The binder covered a stretch of β-sheet and the neighbouring helices and loops on triosephosphate isomerase from Helicobacter pylori. The third strand of this 67-residue minibinder paired with a target strand, while its second helix lay against the target's helices.

Target sequence: MTKIAMANFKSAMPIFKSHAYLKELEKTLKPQHFDRVFVFPDFLGLLPNSFLHFTLGVQNAYPRDCGAFTGEITSKHLEELKIHTLLIGHSERRVLLKESPSFLKEKFDFFKSKILKLFIVLAKN

Starting binder: MYEELKKKYPDVKRVEDEEGNIYYFIPQGDREIIIYVQANPDFGGFSSEEYEKLYESDVKNVLKILN

Predicted starting complex, target first:
């Protein structure tokens, strides 16, 4: 049976607590307990990705490589951090931030060839 | 959803974790698309009806996006 652990920090983890958590997890995580481990800090809670025992990902990114997109995280930022895992379409973004289905498609079309692990999020009730 | 995905992506794998979240792993060569279905989404101020409407729309939209 495949065992998966997934932690989405959303906007709930203090920045430096997030950094400390990632470093401690790298030291203590044993591969025999899980087949896949995914961790998604917010952008300020990230570190440059040197982690071998879990997959570090990003909660959102803008569907461009770089440019005049004040406040946005782009694929050039992810490349510099060596992060290759991304969530798109989280229900909180669709409900709270009003992200449209066409914008989700734009993100998918842009990132599907650039990201190693692309998560598309659905909410089951 | 699994059966619909298998029609287009025969190599799709379905995994359910202990919390009831479902992962559909769709291999794309050296990459993966992962449809992540949250069992119990938690954000303030939203009713179960709002989540139900999101889920039905989301499944249709995701299947459309993958085409």
């Amino acid at each position: 049976m495949t065992k998966i652990a997934m932690a989405n920090f959303k906007s709930a983890m203090p920045i430096f607590k997030s950094h400390a958590y990632l470093k401690e997890l790298e030291k203590t995580l044993k591969p025999q307990h899980f087949d896949r481990v995914f961790v998604f800090p917010d952008f300020l809670g990230l570190l440059p990705n040197s982690f071998l025992h879990f997959t570090l990902g990003v909660q959102n990114a803008y569907p461009r490589d770089c440019g005049a997109f004040t406040g946005e995280i782009t694929s050039k930022h992810l490349e510099e951090l060596k992060i290759h895992t991304l969530l798109i379409g989280h229900s909180e973004r669709r409900v709270l931030l009003k992200e449209s289905p066409s914008f989700l498609k734009e993100k998918f079309d842009f990132f599907k060839s650039k990201i190693l692990k692309l998560f598309i999020v659905l909410a089951k009730n | 959803m699994y059966e619909e995905l298998k029609k287009k992506y025969p190599d799709v794998k379905r995994v359910e974790d202990e919390e009831g979240n479902i992962y559909y792993f769709i291999p794309q060569g050296d990459r993966e698309i992962i449809i992540y279905v949250q069992a119990n989404p938690d954000f303030g101020g939203f009713s179960s009806e709002e989540y139900e409407k999101l889920y039905e729309s989301d499944v249709k939209n995701v299947l459309k996006i993958l085409n």

All structures and binding effects were computed rather than measured. Each mutant was made from the best design so far, initially the starting binder, and replacements were carried forward only where stated.

Phe43Ala+Glu52Ala shortened a loop residue lying against target Ser91, Glu92 and Val95 and a helix residue touching target Asn125. The mutant was predicted to bind about as well as the starting binder. Ala43 only grazed target Lys10 and Glu92, while Ala52 still met Asn125, suggesting that neither large side chain was essential.

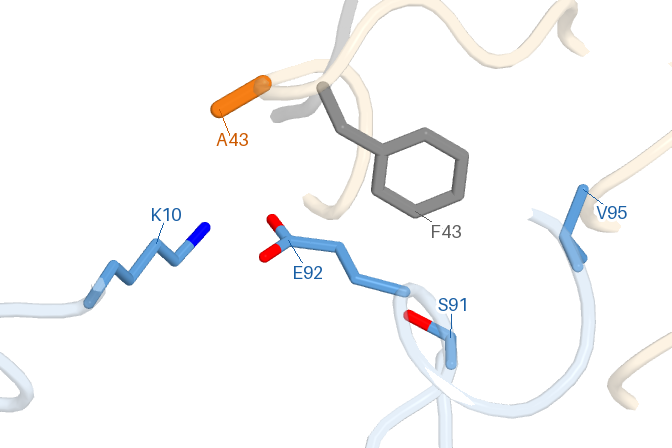
Phe43Ala, with the old side chain gray, the new one orange, and target Lys10, Ser91, Glu92 and Val95 blue. Dashes in these pictures mark polar contacts in a single prediction; the discussion ignores those that don't recur across predictions.

Asp17Tyr changed a first-strand residue that scarcely reached target Ile4. It left predicted affinity essentially unchanged. Tyr17 rested on target Lys3 and Ile4, but contacts elsewhere both formed and disappeared, perhaps cancelling out.

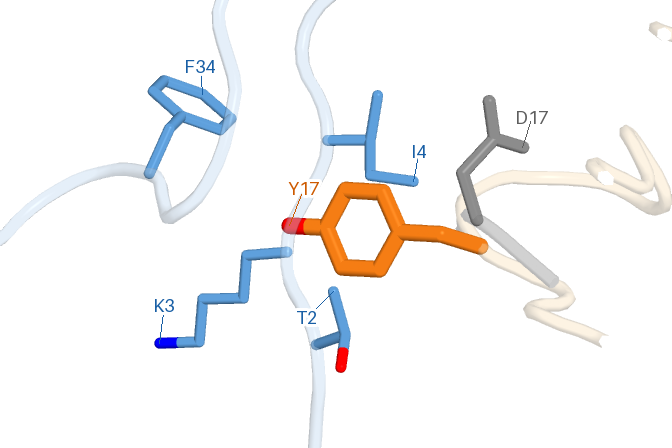
Asp17Tyr beside target Thr2, Lys3, Ile4 and Phe34.

Met1Val+Tyr55Glu replaced the N-terminal residue, on target Leu122, and a helix residue on target Ala123 and Lys124. Neither this mutant nor the best design so far emerged as the better predicted binder. Val1 had no lasting contact and Glu55 only faint ones, so both original side chains seemed dispensable in this setting.

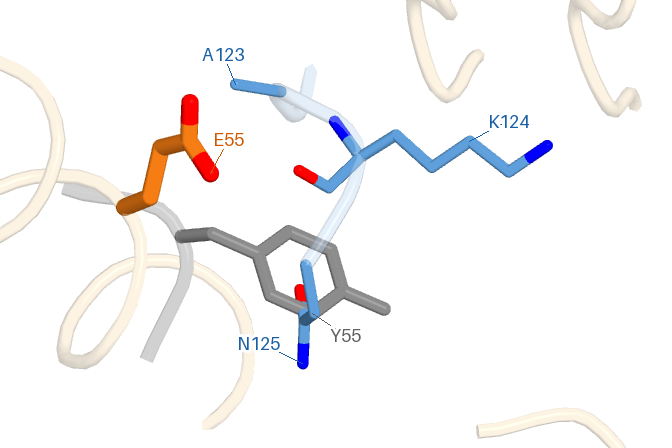
Tyr55Glu beside target Ala123, Lys124 and Asn125.

Ile22Leu altered a second-strand residue resting on target Lys124. With it installed, the design was expected to be an equivalent binder. Leu22 merely brushed that lysine, so the contact probably contributed little.

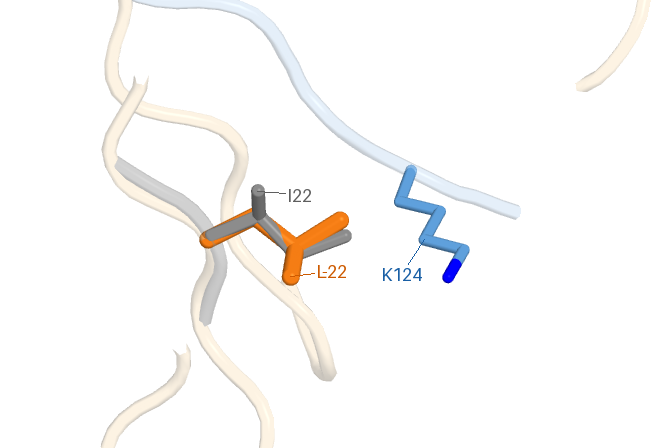
Ile22Leu near target Lys124.

Asp58Ser replaced a helix residue that formed a salt bridge with target Arg94 and touched target Leu122. Our model estimated that it boosted binding, and it was carried forward. Ser58 hydrogen-bonded to the same arginine, and binder Tyr55 now reached target Leu122. A small neutral hydroxyl may have satisfied the arginine without the cost of burying a charge beside a leucine.

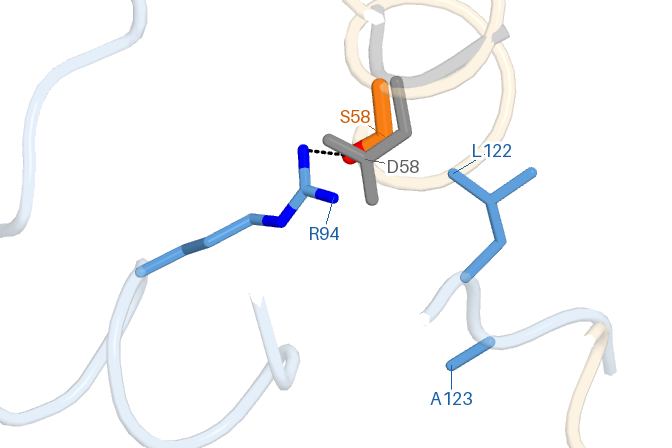
Asp58Ser with target Arg94, Leu122 and Ala123.

Tyr36His+Val62Phe changed a pairing-strand residue on target Met6 and Val121 and a helix residue on target Ile120 and Leu122. The modelled interface was far less stable than that of the best design so far. His36 kept its backbone hydrogen bonds but lost target Val121, while Phe62 retained the valine's partners. Poorer hydrophobic cover or crowding by the phenylalanine could have been responsible.

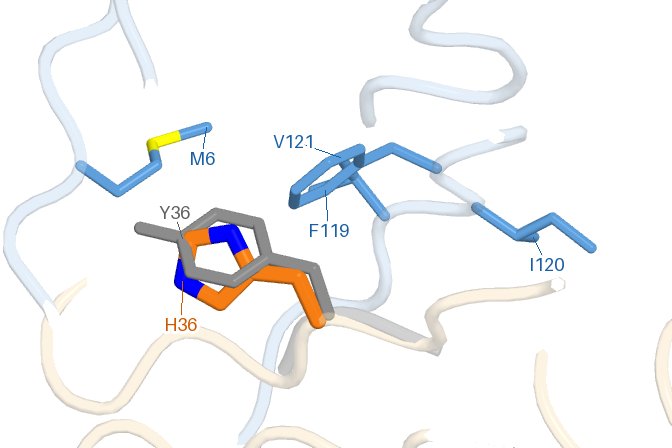
Tyr36His among target Met6, Phe119, Ile120 and Val121.

Asn40Tyr+Tyr55Leu replaced a loop residue grazing target Lys124 and the ring spanning target Leu122, Ala123 and Lys124. The mutant was predicted to bind less avidly than the best design so far. Tyr40 found no stable partner, and Leu55 held only target Ala123. That loss may have mattered, although the earlier tolerance of Glu55 left the cause uncertain.

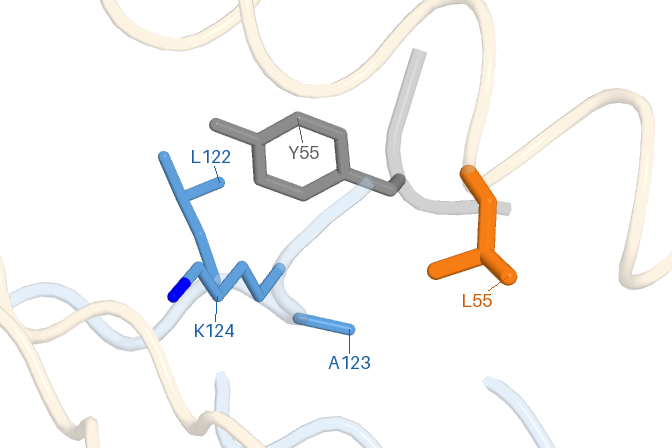
Tyr55Leu beside target Leu122, Ala123 and Lys124.

Gln38Glu+Ile65Met altered a strand residue whose backbone paired with target Leu122 and Lys124, and a helix residue on target Leu104, Lys105 and Phe108. The pair raised predicted affinity, and both were kept. Glu38 added a salt bridge to target Lys10 and a hydrogen bond to target His90, while Met65 extended to target Ile120. Charge pairing and longer hydrophobic reach could each have helped.

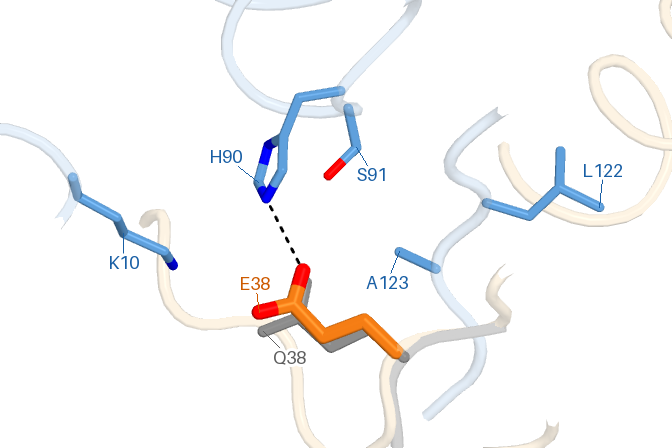
Gln38Glu with target Lys10, His90 and Leu122.

Phe43His+Ser58Trp replaced the ring on target Ser91, Glu92 and Val95 and the serine bonded to target Arg94. Of the two designs, the best so far was the better predicted binder. His43 only skimmed target Val95, and Trp58 spread over target Arg94, Ser100, Pro101 and Leu104 without the hydrogen bond. Since Ala43 had been tolerated, the bulky tryptophan was the likelier cause.

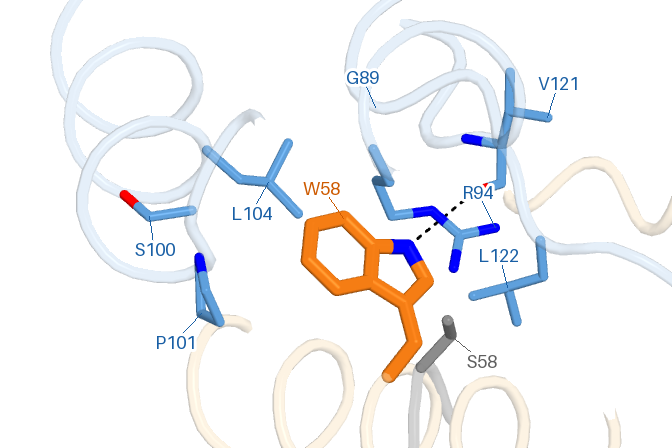
Ser58Trp among target Arg94, Ser100, Pro101 and Leu104.

Tyr23Phe+Val37Asp changed a second-strand ring on target Ile4, Met6 and Phe119 and a pairing-strand residue on target Leu122. With both installed, the design was expected to be a far inferior binder. Phe23 kept its partners, but binder Glu38 lost its backbone bonds to target Leu122 and Lys124. Aspartate, a poor strand former here placed against a leucine, probably loosened the pairing.

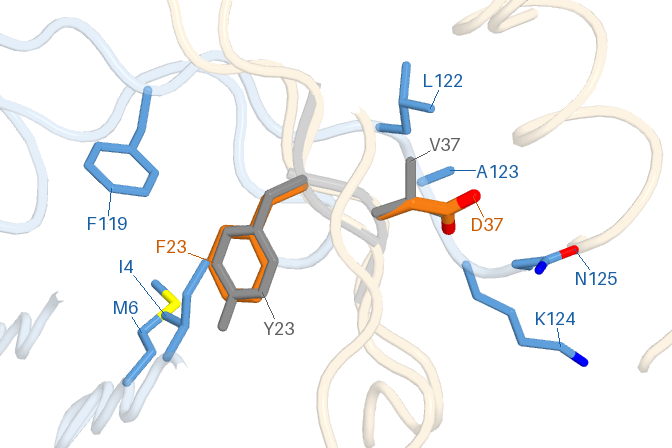
Tyr23Phe+Val37Asp with target Ile4, Met6, Phe119, Leu122 and Lys124.

Val15Ile+Glu32Asp altered two strand residues, one on target Thr2 and Ile4 and the other salt-bridged to target Arg36. Our model estimated that binding hardly changed. Ile15 kept the same neighbours, while Asp32 preserved its backbone pairing and bridged to target Lys117 instead, apparently an even trade.

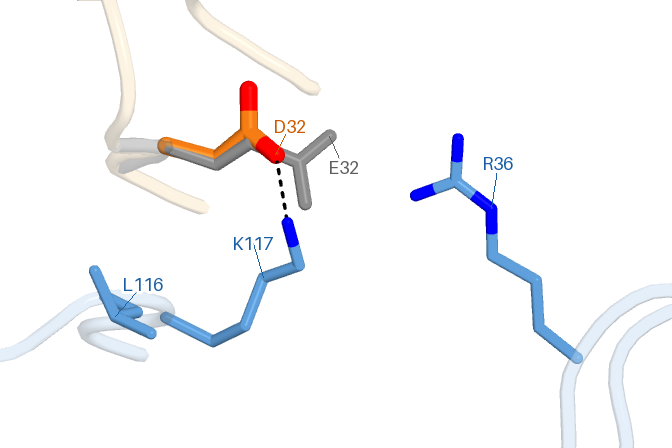
Glu32Asp with target Arg36, Leu116 and Lys117.

Pro41Phe+Tyr55Asp replaced a loop proline on target Ala123 through Asn125 and the tyrosine on target Leu122 through Lys124. The resulting interface was predicted to be less stable. Phe41 lay on target Glu92, Asp55 made only slight contact, and binder Phe43 lost target Ser91, Glu92 and Val95. A rearranged loop, the missing tyrosine ring or both may have been the cause.

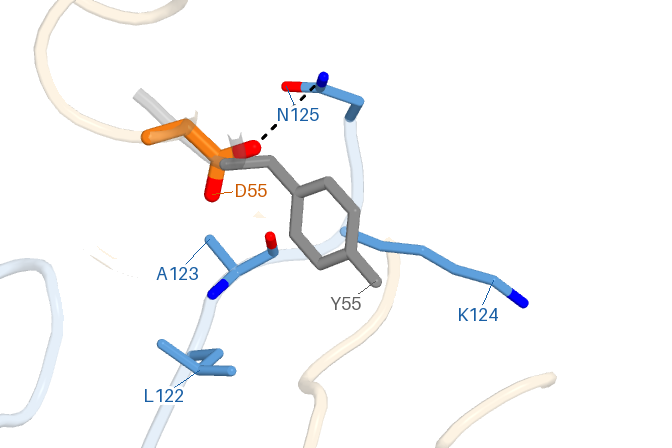
Tyr55Asp beside target Leu122 through Asn125.

Met1Ser+Arg31Phe changed the methionine on target Leu122 and an arginine that hydrogen-bonded to the backbone of target Ser113 while lying along Ile115 and Leu116. The mutant was predicted to bind far less avidly than the best design so far. Ser1 made no stable contact, and Phe31 covered the same target loop without the hydrogen bond. Because Val1 had been tolerated, losing the arginine seemed the likelier explanation.

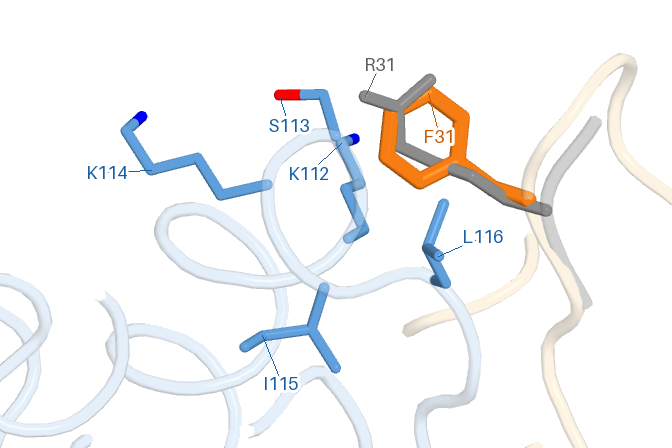
Arg31Phe along target Lys112 through Leu116.

Glu38Ser+Gly45Pro replaced the partner of target Lys10 and His90 and a loop glycine with no regular target contact. Together they lowered computed affinity. Ser38 kept the backbone pairing but lost both polar side-chain interactions, which probably hurt. Pro45 stayed off the target, though it could have constrained the loop.

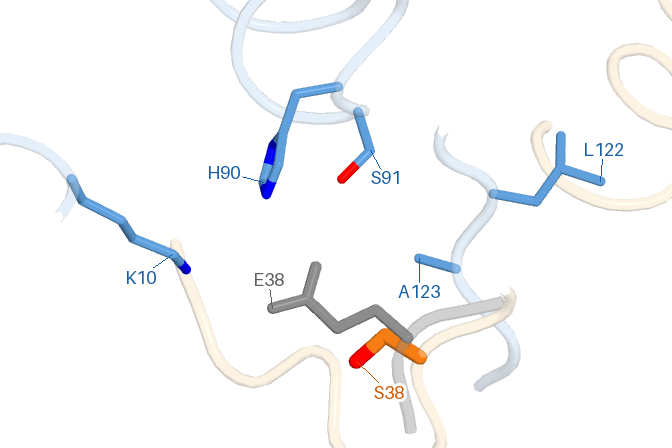
Glu38Ser with target Lys10, His90 and Ala123.

Tyr23Phe+Ser58Asp altered the ring on target Ile4, Met6 and Phe119 and the serine bonded to target Arg94. The better predicted binder of the two was the best design so far. Phe23 held its contacts, and Asp58 restored the salt bridge. This agreed with the earlier single replacement, where serine was favored over aspartate despite the nearby positive charge.

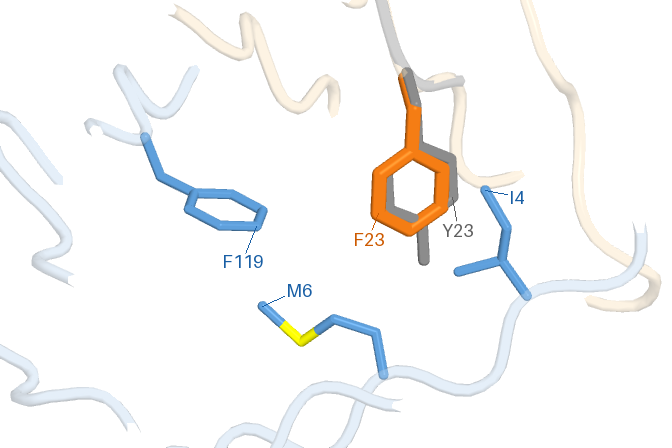
Tyr23Phe against target Ile4, Met6 and Phe119.

Ile33Gly+Asn61Phe changed a pairing-strand residue on target Phe108 and Ile120 and a helix residue on target Pro101. The computed interface was much less stable. Gly33 lost both contacts, whereas Phe61 added target Leu104 and Lys105. Glycine likely left a cavity and a floppier strand, although neither replacement was tested alone.

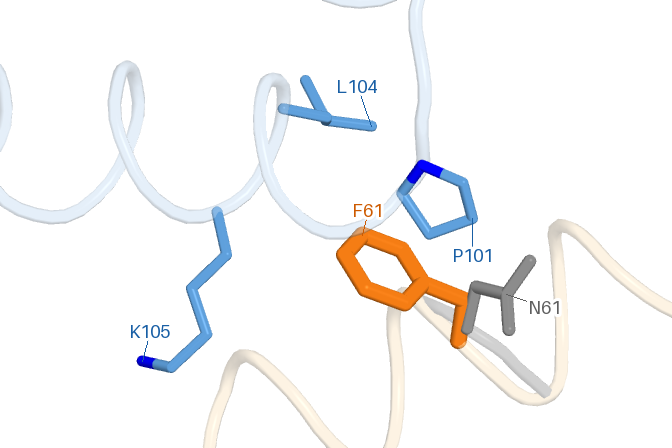
Asn61Phe beside target Pro101, Leu104 and Lys105.

Tyr55Phe+Met65Ile replaced the tyrosine on target Leu122 through Lys124 and the methionine on target Leu104, Lys105, Phe108 and Ile120. The mutant was expected to bind less avidly than the best design so far. Phe55 no longer met target Leu122, and Ile65 fell short of target Ile120. Either loss could have contributed.

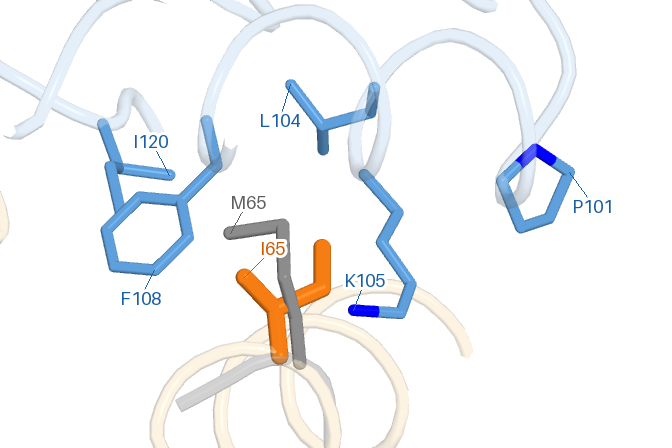
Met65Ile among target Leu104, Lys105, Phe108 and Ile120.

Ala39Lys+Phe43Leu altered a strand residue grazing target Lys124 and the loop ring on target Ser91, Glu92 and Val95. The pair raised predicted affinity and was carried forward. Lys39 made only light contact and Leu43 kept target Ser91 and Glu92, while binder Asn40 gained a backbone hydrogen bond to target Lys124. Longer strand pairing may have helped, but that bond had also appeared with Asp17Tyr without benefit.

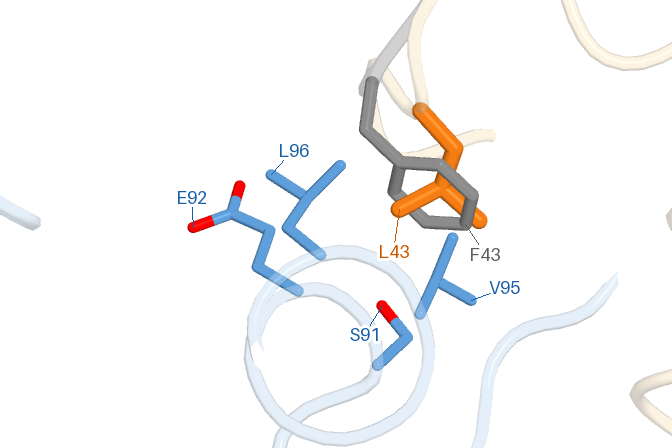
Phe43Leu beside target Ser91, Glu92, Val95 and Leu96.

Phe25His changed a second-strand ring lying on target Ile4 and Arg36. Neither the mutant nor the best design so far was clearly the better predicted binder. His25 hydrogen-bonded to that arginine, perhaps making up for the lost packing.

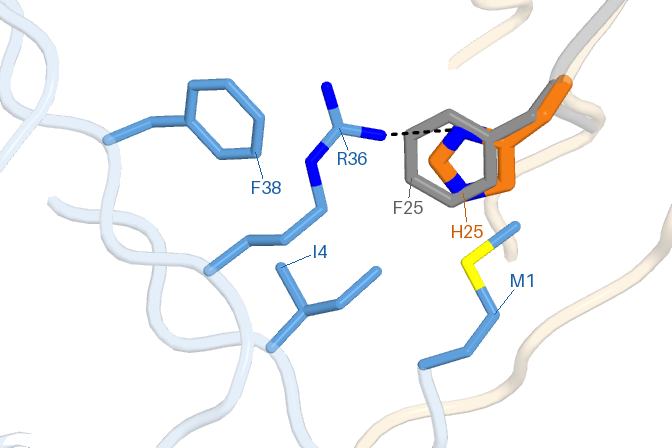
Phe25His with target Ile4, Arg36 and Phe38.

The best design overall carried Gln38Glu+Ala39Lys+Phe43Leu+Asp58Ser+Ile65Met. Its interface was modelled with confidence, and it was predicted to bind far better than the starting binder.

Final binder: MYEELKKKYPDVKRVEDEEGNIYYFIPQGDREIIIYVEKNPDLGGFSSEEYEKLYESSVKNVLKMLN

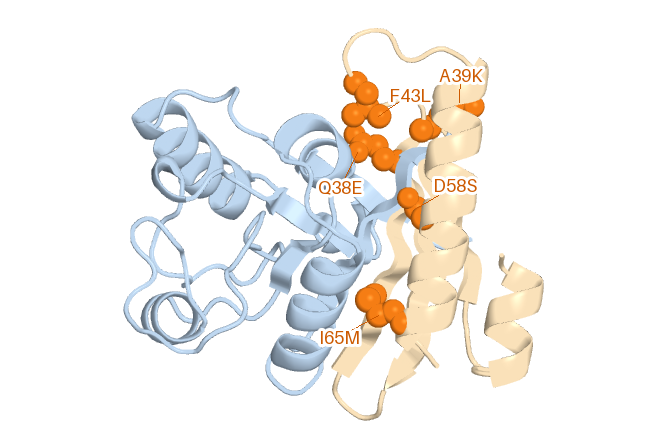
The final complex, with the target pale blue, the binder pale orange and the replaced side chains as orange spheres.

Taken together, the predictions favored a binder whose residues 32 to 40 paired through their backbone with target Leu116 to Lys124, with hydrophobic or aromatic side chains at binder positions 33, 36 and 37. Around that strand they favored polar partners: binder Arg31 for the backbone of target Ser113, binder Glu38 for target Lys10 and His90, and a small neutral serine at 58 for target Arg94. A long, flexible methionine at 65 suited the patch around target Phe108 and Ile120, and binder Lys39 and Leu43 were favored as a pair. Of these preferences, only the one at 58 was isolated by a single replacement.

The predictions disfavored mutants that put glycine, histidine or aspartate at the strand's hydrophobic positions, or large rings at binder positions 31, 58 or 62. Conservative changes at binder positions 15, 22 and 32 made little difference, and extra contacts did not rescue mutants that gave up the strand's pairing or its hydrophobic packing.